A binder for the FKBP-type prolyl isomerase domain of trigger factor from Leptospira borgpetersenii serovar Hardjo-bovis has to satisfy two kinds of chemistry at once. The site contains aromatic and aliphatic side chains, many on strands, alongside loops bearing amides, histidine and charged groups. Covering a nonpolar surface releases water favorably, whereas covering a polar group is costly unless its hydrogen bonds to water are replaced.

The target sequence is: GDIIDMEYTVCEKGQEPKNASNTSNDYHLGHENNLKGFDENLYGLGVGDRKEFSHTFPEDYLQNEVAGKTFEYSVTIKALYVNILP

The starting nanobody (VHH) is: QVQLVESGGGLVQPGRSLRLSCAASGYDIYNADLAWYRQAPGKQRELVASINRALVIIYADSVKGRFTISRDNGKNTVYLQMNSLKPEDTAVYYCNVGSGQYWGQGTQVTVSS

This is the structural model for those sequences.
Amino acid sequence: GDIIDMEYTVCEKGQEPKNASNTSNDYHLGHENNLKGFDENLYGLGVGDRKEFSHTFPEDYLQNEVAGKTFEYSVTIKALYVNILP
Amino acid sequence: QVQLVESGGGLVQPGRSLRLSCAASGYDIYNADLAWYRQAPGKQRELVASINRALVIIYADSVKGRFTISRDNGKNTVYLQMNSLKPEDTAVYYCNVGSGQYWGQGTQVTVSS
């Protein structure tokens, strides 16, 4: 899968969004350990593309602060890298 | 074998900044649940900051606006930037990877005049 750098905001649904953006570098799309249903929101995006989507965590997620909650994202792709195999 | 090595702690005056690092080996931190915890003498270990696999970031109320968690997947390292330090921030700070699976040895942060 591709590797991306992105800027994003995220907030819990129903809460006031904060306008500060965050950076996630070297995110590995399609990795087996990624949360199910999350990466589908990011496929097909190119550098400079922006997308808004939501993701709901499973009720049994180990991090209690997010379990069963829905979060709303705004993501901008800053860089895109393909995996290069020798 | 997995090793987490914290660094960047020290003795500083109130109002100053420190940046903690946690270098991981034997475990790739990309797309992992990452956290910093702290423990002051006589107190239970508490969550300071976390960033999970869906990129949700959570801070303890006592550090919001002053601390920032980040990571550099290329260096396999997680960071905690600590600004406007207060005596109440004095504690041993622990890196945690994999939702409690792996812990570092801790680094002491002391904020005192």

Residues are numbered sequentially along each chain, not by an antibody scheme. All structures and outcomes described here are computed predictions, plausible but untested by experiment.

In the starting design, CDR2 lies against the target's aromatic residues, with binder Leu55 on Tyr8 and Tyr27 and binder Val56 on Phe57 and Phe71. CDR1 meets target His28, His31, Asn34 and Tyr61, CDR3 touches target Leu62, and framework Asn73 reaches target Asn25 and Asp26. Each variant is built on and compared with the best design so far, the incumbent, and its changes are carried forward only if it ranks higher.

The first variant combines D33E and S50Q, and it ranks lower. Binder Asp33 and Ser50 originally hydrogen-bond to target Tyr61 and Gln63, respectively. Glu33 bonds to Gln63 instead, Gln50 only grazes target Glu65, and binder Arg53 also loses its bond to Tyr61. The longer side chains seem to upset a closely spaced polar network, although their separate effects are unresolved.

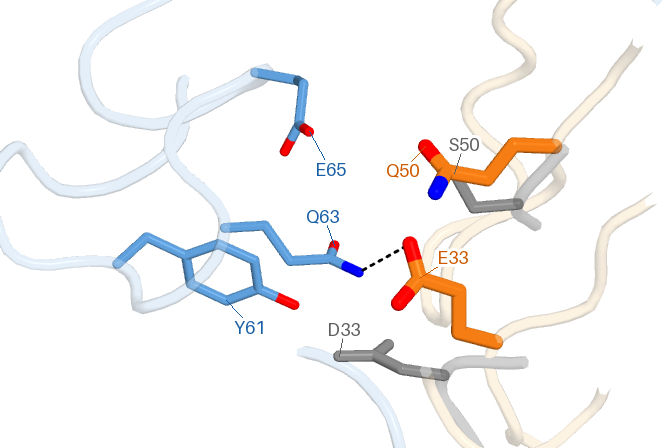
D33E and S50Q near target Tyr61, Gln63 and Glu65, with old side chains in gray, new ones in orange and target residues in blue. Throughout, dashed lines are the polar contacts of just the one model drawn; the description keeps to bonds found in a majority of the models.

With R53S and L55T, predicted binding is greatly reduced. In the incumbent, Arg53 hydrogen-bonds to target Tyr61 and the Asn33 backbone while resting on Leu35, and binder Leu55 nestles among target Met6, Tyr8, Ser24 and Tyr27. The variant cannot be placed reliably on the target. Shortening both side chains plausibly removes too much support.

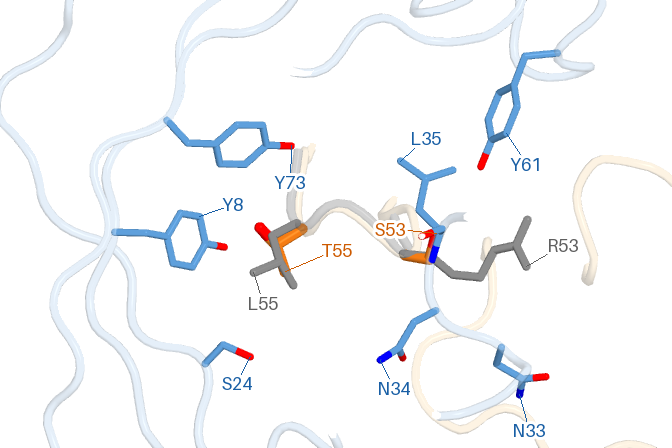
R53S and L55T with target residues including Tyr8, Ser24, Asn33, Leu35 and Tyr61.

Pairing N31Y with L55G gives a variant that ranks lower. Tyr31 trades the asparagine's hydrogen bonds to target Asn34 and the His28 backbone for a bond to His31 and packing against His31 and Asn33. Binder Gly55 keeps the backbone bond to target Tyr8 but none of the leucine's packing. That lost nonpolar contact is a likely cost, though Tyr31 may contribute.

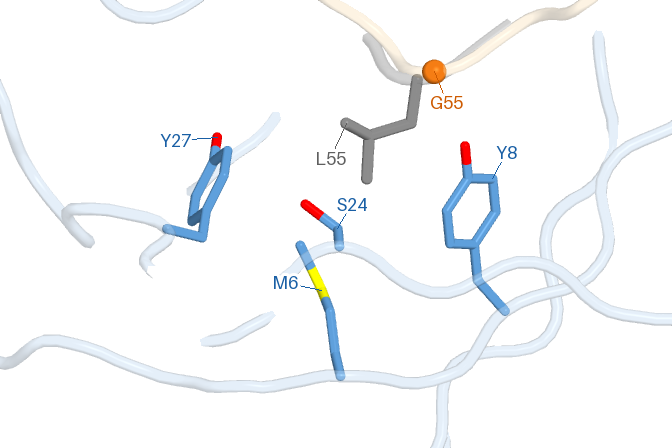
L55G among target Met6, Tyr8, Ser24 and Tyr27.

Under the single change R53H, the modelled interface deteriorates. Histidine still bonds to the backbone of target Asn33, but no longer engages target Leu35 or Tyr61. A short, rigid ring apparently cannot bridge the two target loops as the flexible arginine does.

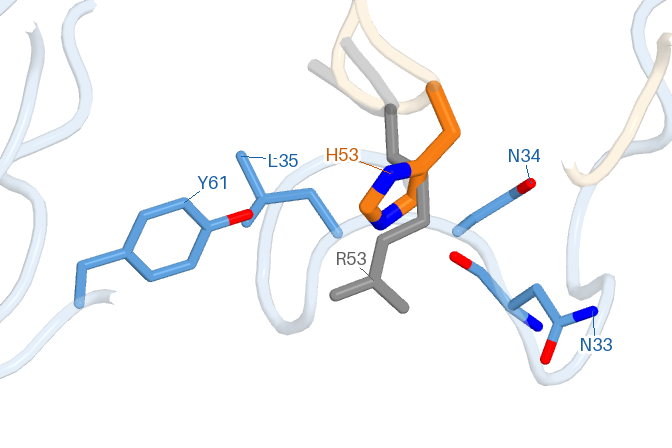
R53H beside target Asn33, Asn34, Leu35 and Tyr61.

A variant carrying N31E and L55T ranks far lower, and no dependable binding arrangement emerges. Glutamate cannot donate hydrogen bonds as the amide of binder Asn31 can, and threonine offers the target's Tyr8 and Tyr27 less nonpolar surface than leucine. Both variants containing L55T fare very poorly, which casts suspicion on that change without isolating it.

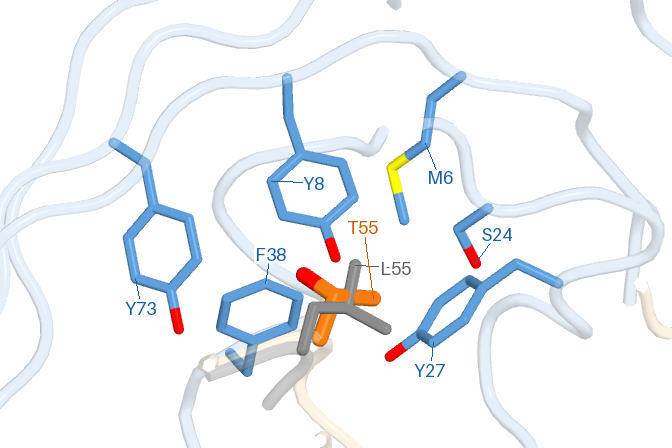
L55T with target Met6, Tyr8, Ser24, Tyr27, Phe38 and Tyr73.

Y30F leaves predicted binding essentially unchanged. Phenylalanine lies against target His28 and His31 as tyrosine does, but lacks the hydroxyl and loses the hydrogen bond to His31. That bond therefore seems to be worth little, perhaps because water serves the histidine equally well.

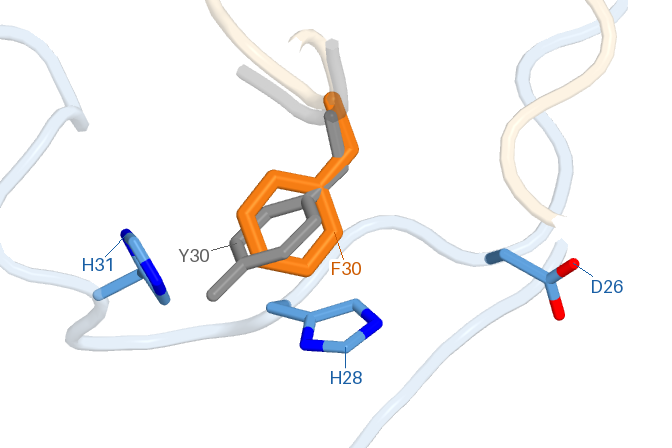
Y30F next to target Asp26, His28 and His31.

Introduced together, D33S and R53Q rank about level with the incumbent. Binder Ser33 gives up the bond to target Tyr61. Gln53, however, reproduces the arginine's contacts with target Asn33, Leu35 and Tyr61, and adds a bond from its own backbone to Tyr61. Binder Asp28 and Tyr30 also gain backbone bonds to target Asn33. Position 53 appears to need reach and hydrogen bonding more than positive charge.

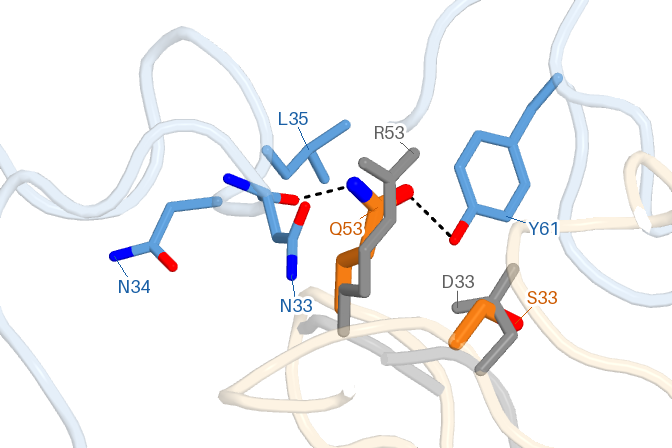
D33S and R53Q near target Asn33, Asn34, Leu35 and Tyr61.

Predicted binding is reduced by N52G. Binder Asn52 both leans on target Phe57 and hydrogen-bonds to target Gln63, whereas glycine makes no lasting contact. The small amide seems well suited to this boundary between aromatic and polar surface, and glycine may also loosen the loop.

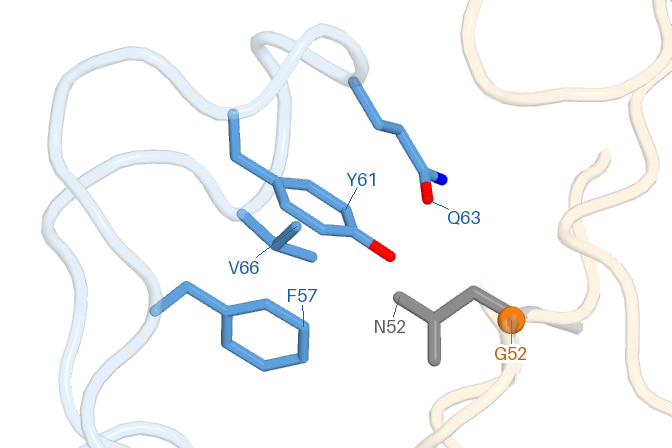
N52G with target Phe57, Tyr61, Gln63 and Val66.

The S50P variant ranks lower. Proline has no hydroxyl to continue the serine's bond to target Gln63 and merely brushes that residue. Binder Arg53 loses its bond to target Tyr61, as it does in the variant containing S50Q. New packing of binder Leu47 on target Glu65 evidently does not compensate, suggesting that Ser50 helps organize its polar neighborhood.

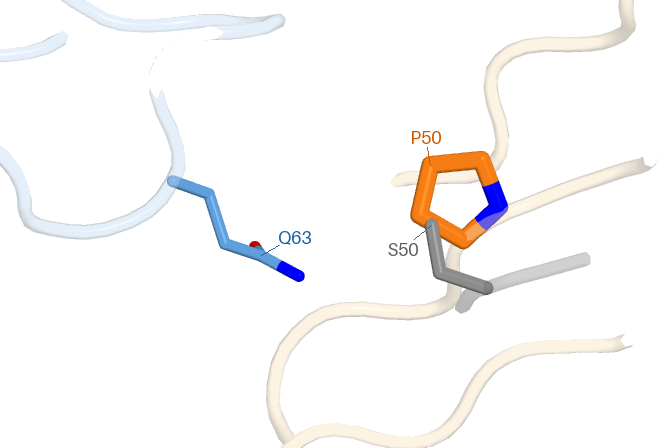
S50P beside target Gln63.

With Y30I, the modelled interface improves, and this variant becomes the incumbent. Isoleucine preserves the packing against target His28 and His31, and although the tyrosine's bond to His31 goes, the backbone at position 30 now bonds to target Asn33. Binder Asp28 gains bonds to target His31 and Asn33, and binder Asn73 gains one to target Asp26. Since phenylalanine brings no benefit, the compact, branched shape probably matters, perhaps by letting CDR1 settle closer.

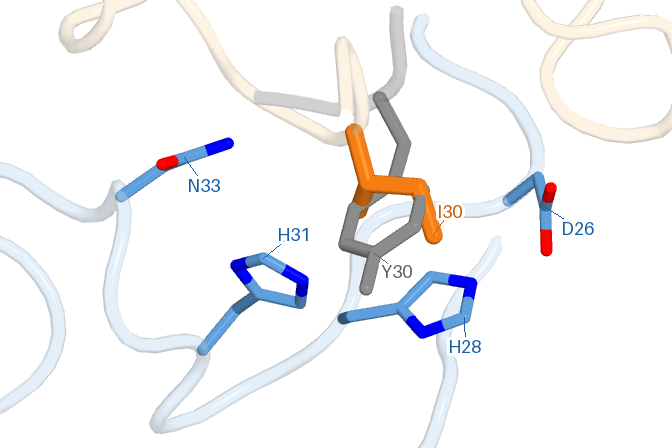
Y30I with target Asp26, His28, His31 and Asn33.

On this background, A54G with S99V ranks higher, and both changes are kept. Gly54 retains the backbone bond to target Tyr73 while giving up the alanine's contact with target Phe38 and Phe57. Val99 covers target Leu62, as serine does, and extends to Gln63. Elsewhere, binder Asp33 gains packing on target Tyr61, and binder Leu55 leaves target Met6. The gain could come from valine's larger nonpolar surface, glycine's backbone freedom, or both.

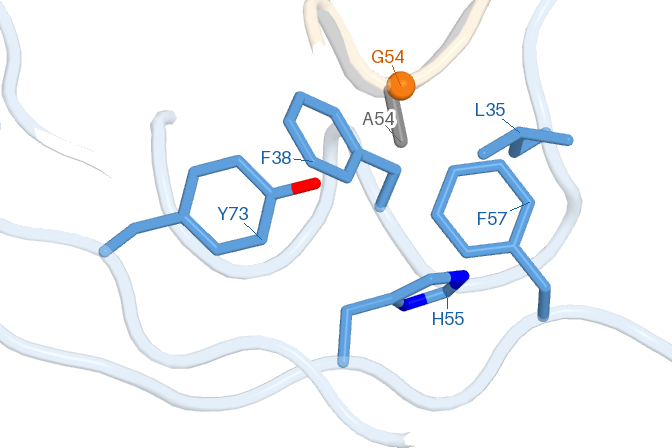
A54G among target Leu35, Phe38, His55, Phe57 and Tyr73.

When D28S and R53Q are added, predicted binding is improved, giving a new incumbent. In this comparison, binder residue 28 only skims the target around His31, before and after. Gln53 keeps the bond to the target Asn33 backbone and the packing on Tyr61, loses contact with Leu35, and now bonds to Tyr61 through its own backbone. Binder Asn52 also comes to rest on that ring. Neutral side chains may cost less to desolvate here, but neither change can be credited alone, and R53Q brings no gain in its earlier pairing with D33S.

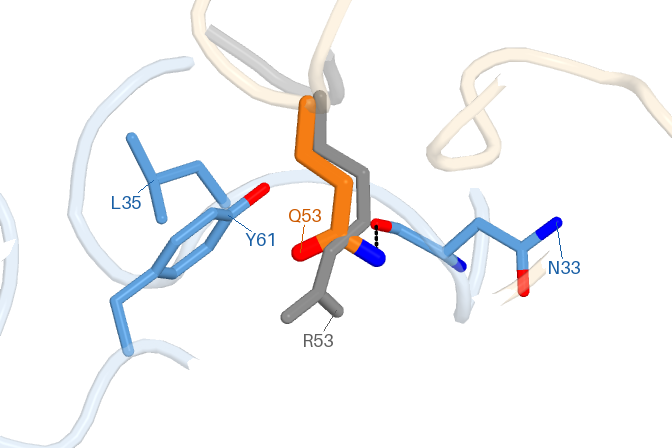
R53Q with target Asn33, Leu35 and Tyr61.

After I57L, the ranking is about the same, so Ile57 stays. Isoleucine makes glancing contact with target Tyr8 and Asn22, and leucine sits more fully against Asn22. Laying a hydrocarbon against a polar amide probably earns little.

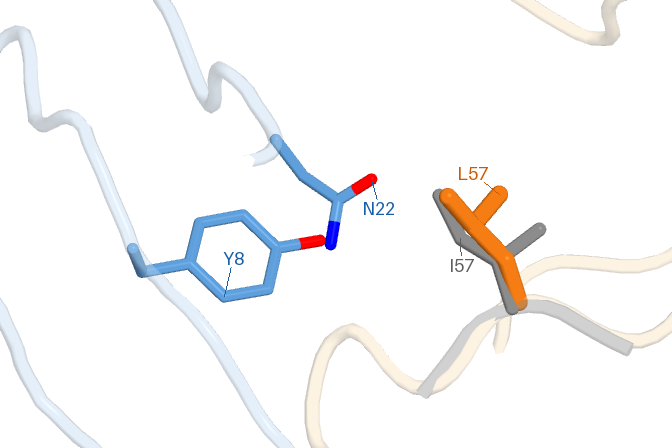
I57L near target Tyr8 and Asn22.

D33S on its own leaves predicted binding effectively unchanged. Binder Asp33 both bonds to and lies against target Tyr61, which serine scarcely reaches, and binder Gln53 also loses its packing there. Meanwhile, binder Ser28 gains a backbone bond to target Asn33, and binder Asn31 regains its bond to the target His28 backbone and its packing on Asn34. Either these gains offset the loss or the aspartate contributes little.

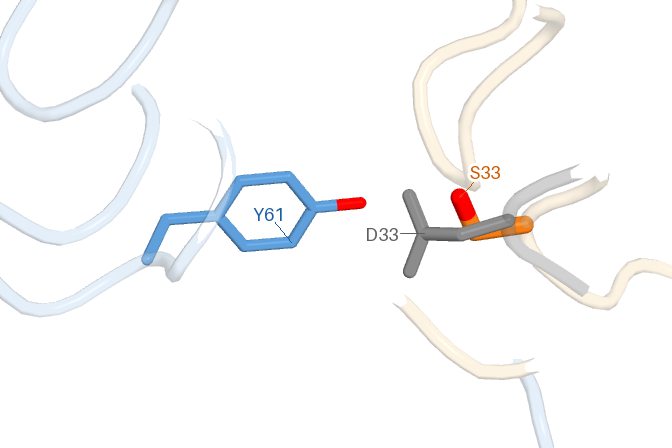
D33S beside target Tyr61.

At the same position, D33E ranks lower. Glutamate loses the aspartate's hold on target Tyr61 and makes only marginal contact with it and target Gln63, while binder Ser28 and Asn31 gain the same contacts as with serine. Because serine is tolerated, the lost bond is an insufficient explanation. A longer charged side chain left without a partner is the more likely liability.

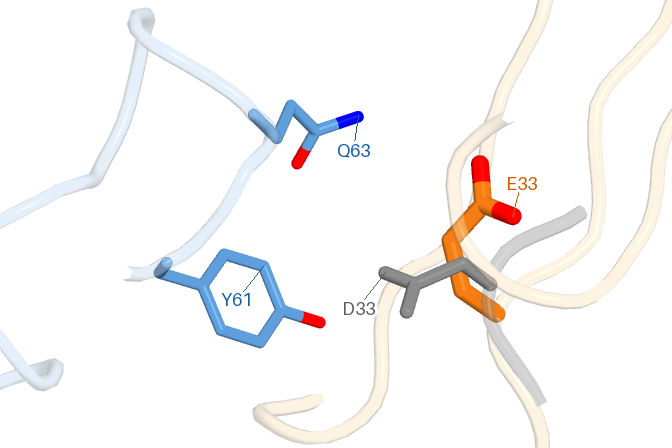
D33E near target Tyr61 and Gln63.

In CDR3, Q101G reduces predicted binding. Neither glutamine nor glycine makes persistent contact with the target, and the same gains at binder Ser28 and Asn31 recur, so the contacts do not explain the result. Greater loop flexibility is one possibility.

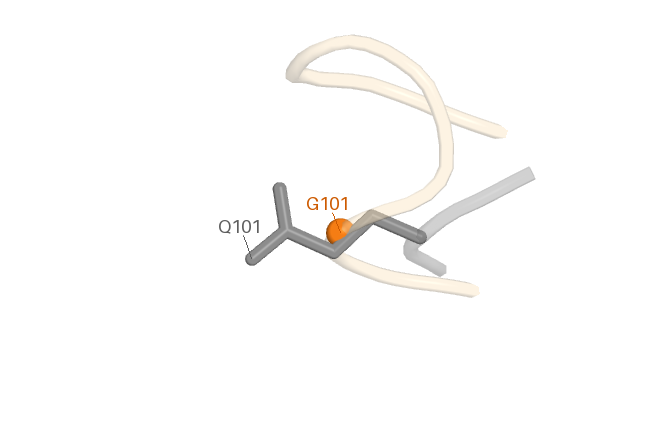
Q101G, with no target residue close enough to be drawn.

Combining D33S with I57L yields a variant on a par with the incumbent. Ser33 again gives up the aspartate's bond and packing with target Tyr61, and Leu57 this time only grazes target Asn22. The added contacts of binder Ser28 and Asn31 reappear, but they accompany so many different changes that they probably say little about any one.

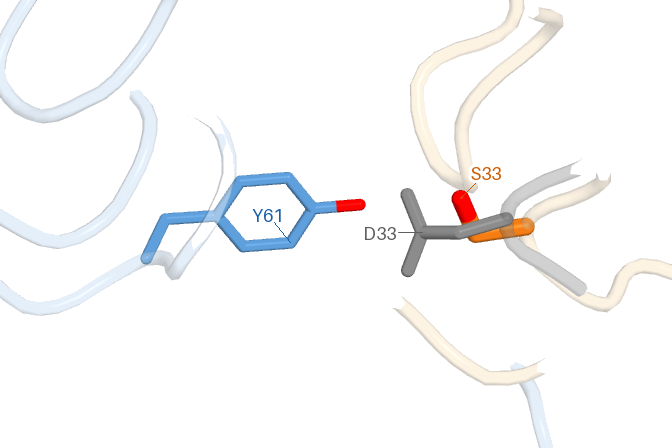
D33S, from the variant also carrying I57L, with target Tyr61.

For D33S together with Q101G, predicted binding is about unchanged, and the incumbent stands. Ser33 has only slight contact with target Tyr61, binder residue 101 remains off the interface, and binder Ser28 and Asn31 show their recurring gains. The contacts do not reveal why the penalty of Q101G alone is absent here.

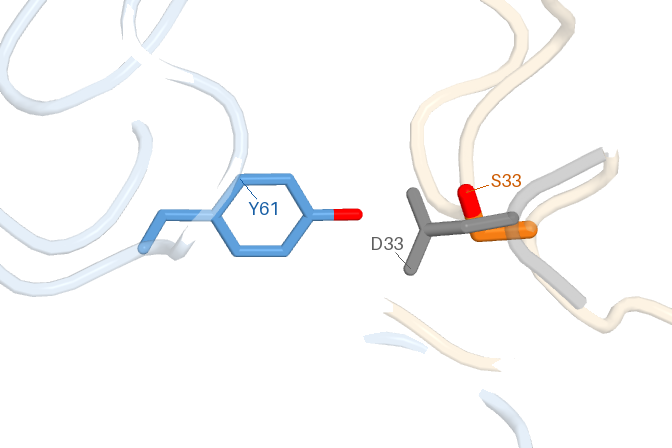
D33S, from the variant also carrying Q101G, with target Tyr61.

The best design overall carries D28S, Y30I, R53Q, A54G and S99V. It ranks far higher than the starting nanobody, and its interface is predicted with confidence, although binder Lys64 sits near the like charge of target Lys18.

Its sequence is: QVQLVESGGGLVQPGRSLRLSCAASGYSIINADLAWYRQAPGKQRELVASINQGLVIIYADSVKGRFTISRDNGKNTVYLQMNSLKPEDTAVYYCNVGVGQYWGQGTQVTVSS

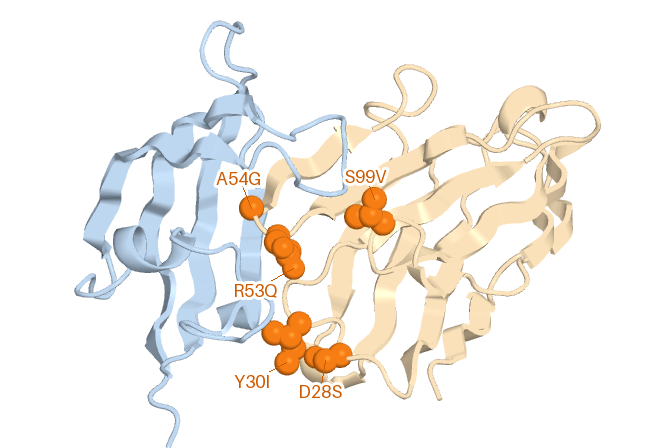
The whole final complex, with the target in pale blue, the binder in pale orange and side chains that differ from the start as orange spheres.

The predictions favor a binder whose CDR2 joins the target's aromatic surface to its polar loops. On the nonpolar side, this means leucine at 55 against target Tyr8 and Tyr27, with the untested Val56 against target Phe57 and Phe71. On the polar side, it means serine at 50 and asparagine at 52 bonding to target Gln63, and a long, flexible hydrogen-bonding residue at 53, glutamine or arginine, spanning target Asn33 and Tyr61. In CDR1, isoleucine at 30 is preferred to an aromatic ring against target His28 and His31, while Asn31 supplies a bond to target Asn34. Glycine at 54 with valine at 99, and serine at 28 with glutamine at 53, are favored as pairs. Position 33 accepts aspartate or serine, and position 57 isoleucine or leucine.

The same predictions argue against glutamate at 33, proline at 50, glycine at 52, histidine at 53 and, less consistently, glycine at 101. They also disfavor every variant that shrinks Leu55, though each of those carries a second change, so a large aliphatic side chain is the best-supported choice there.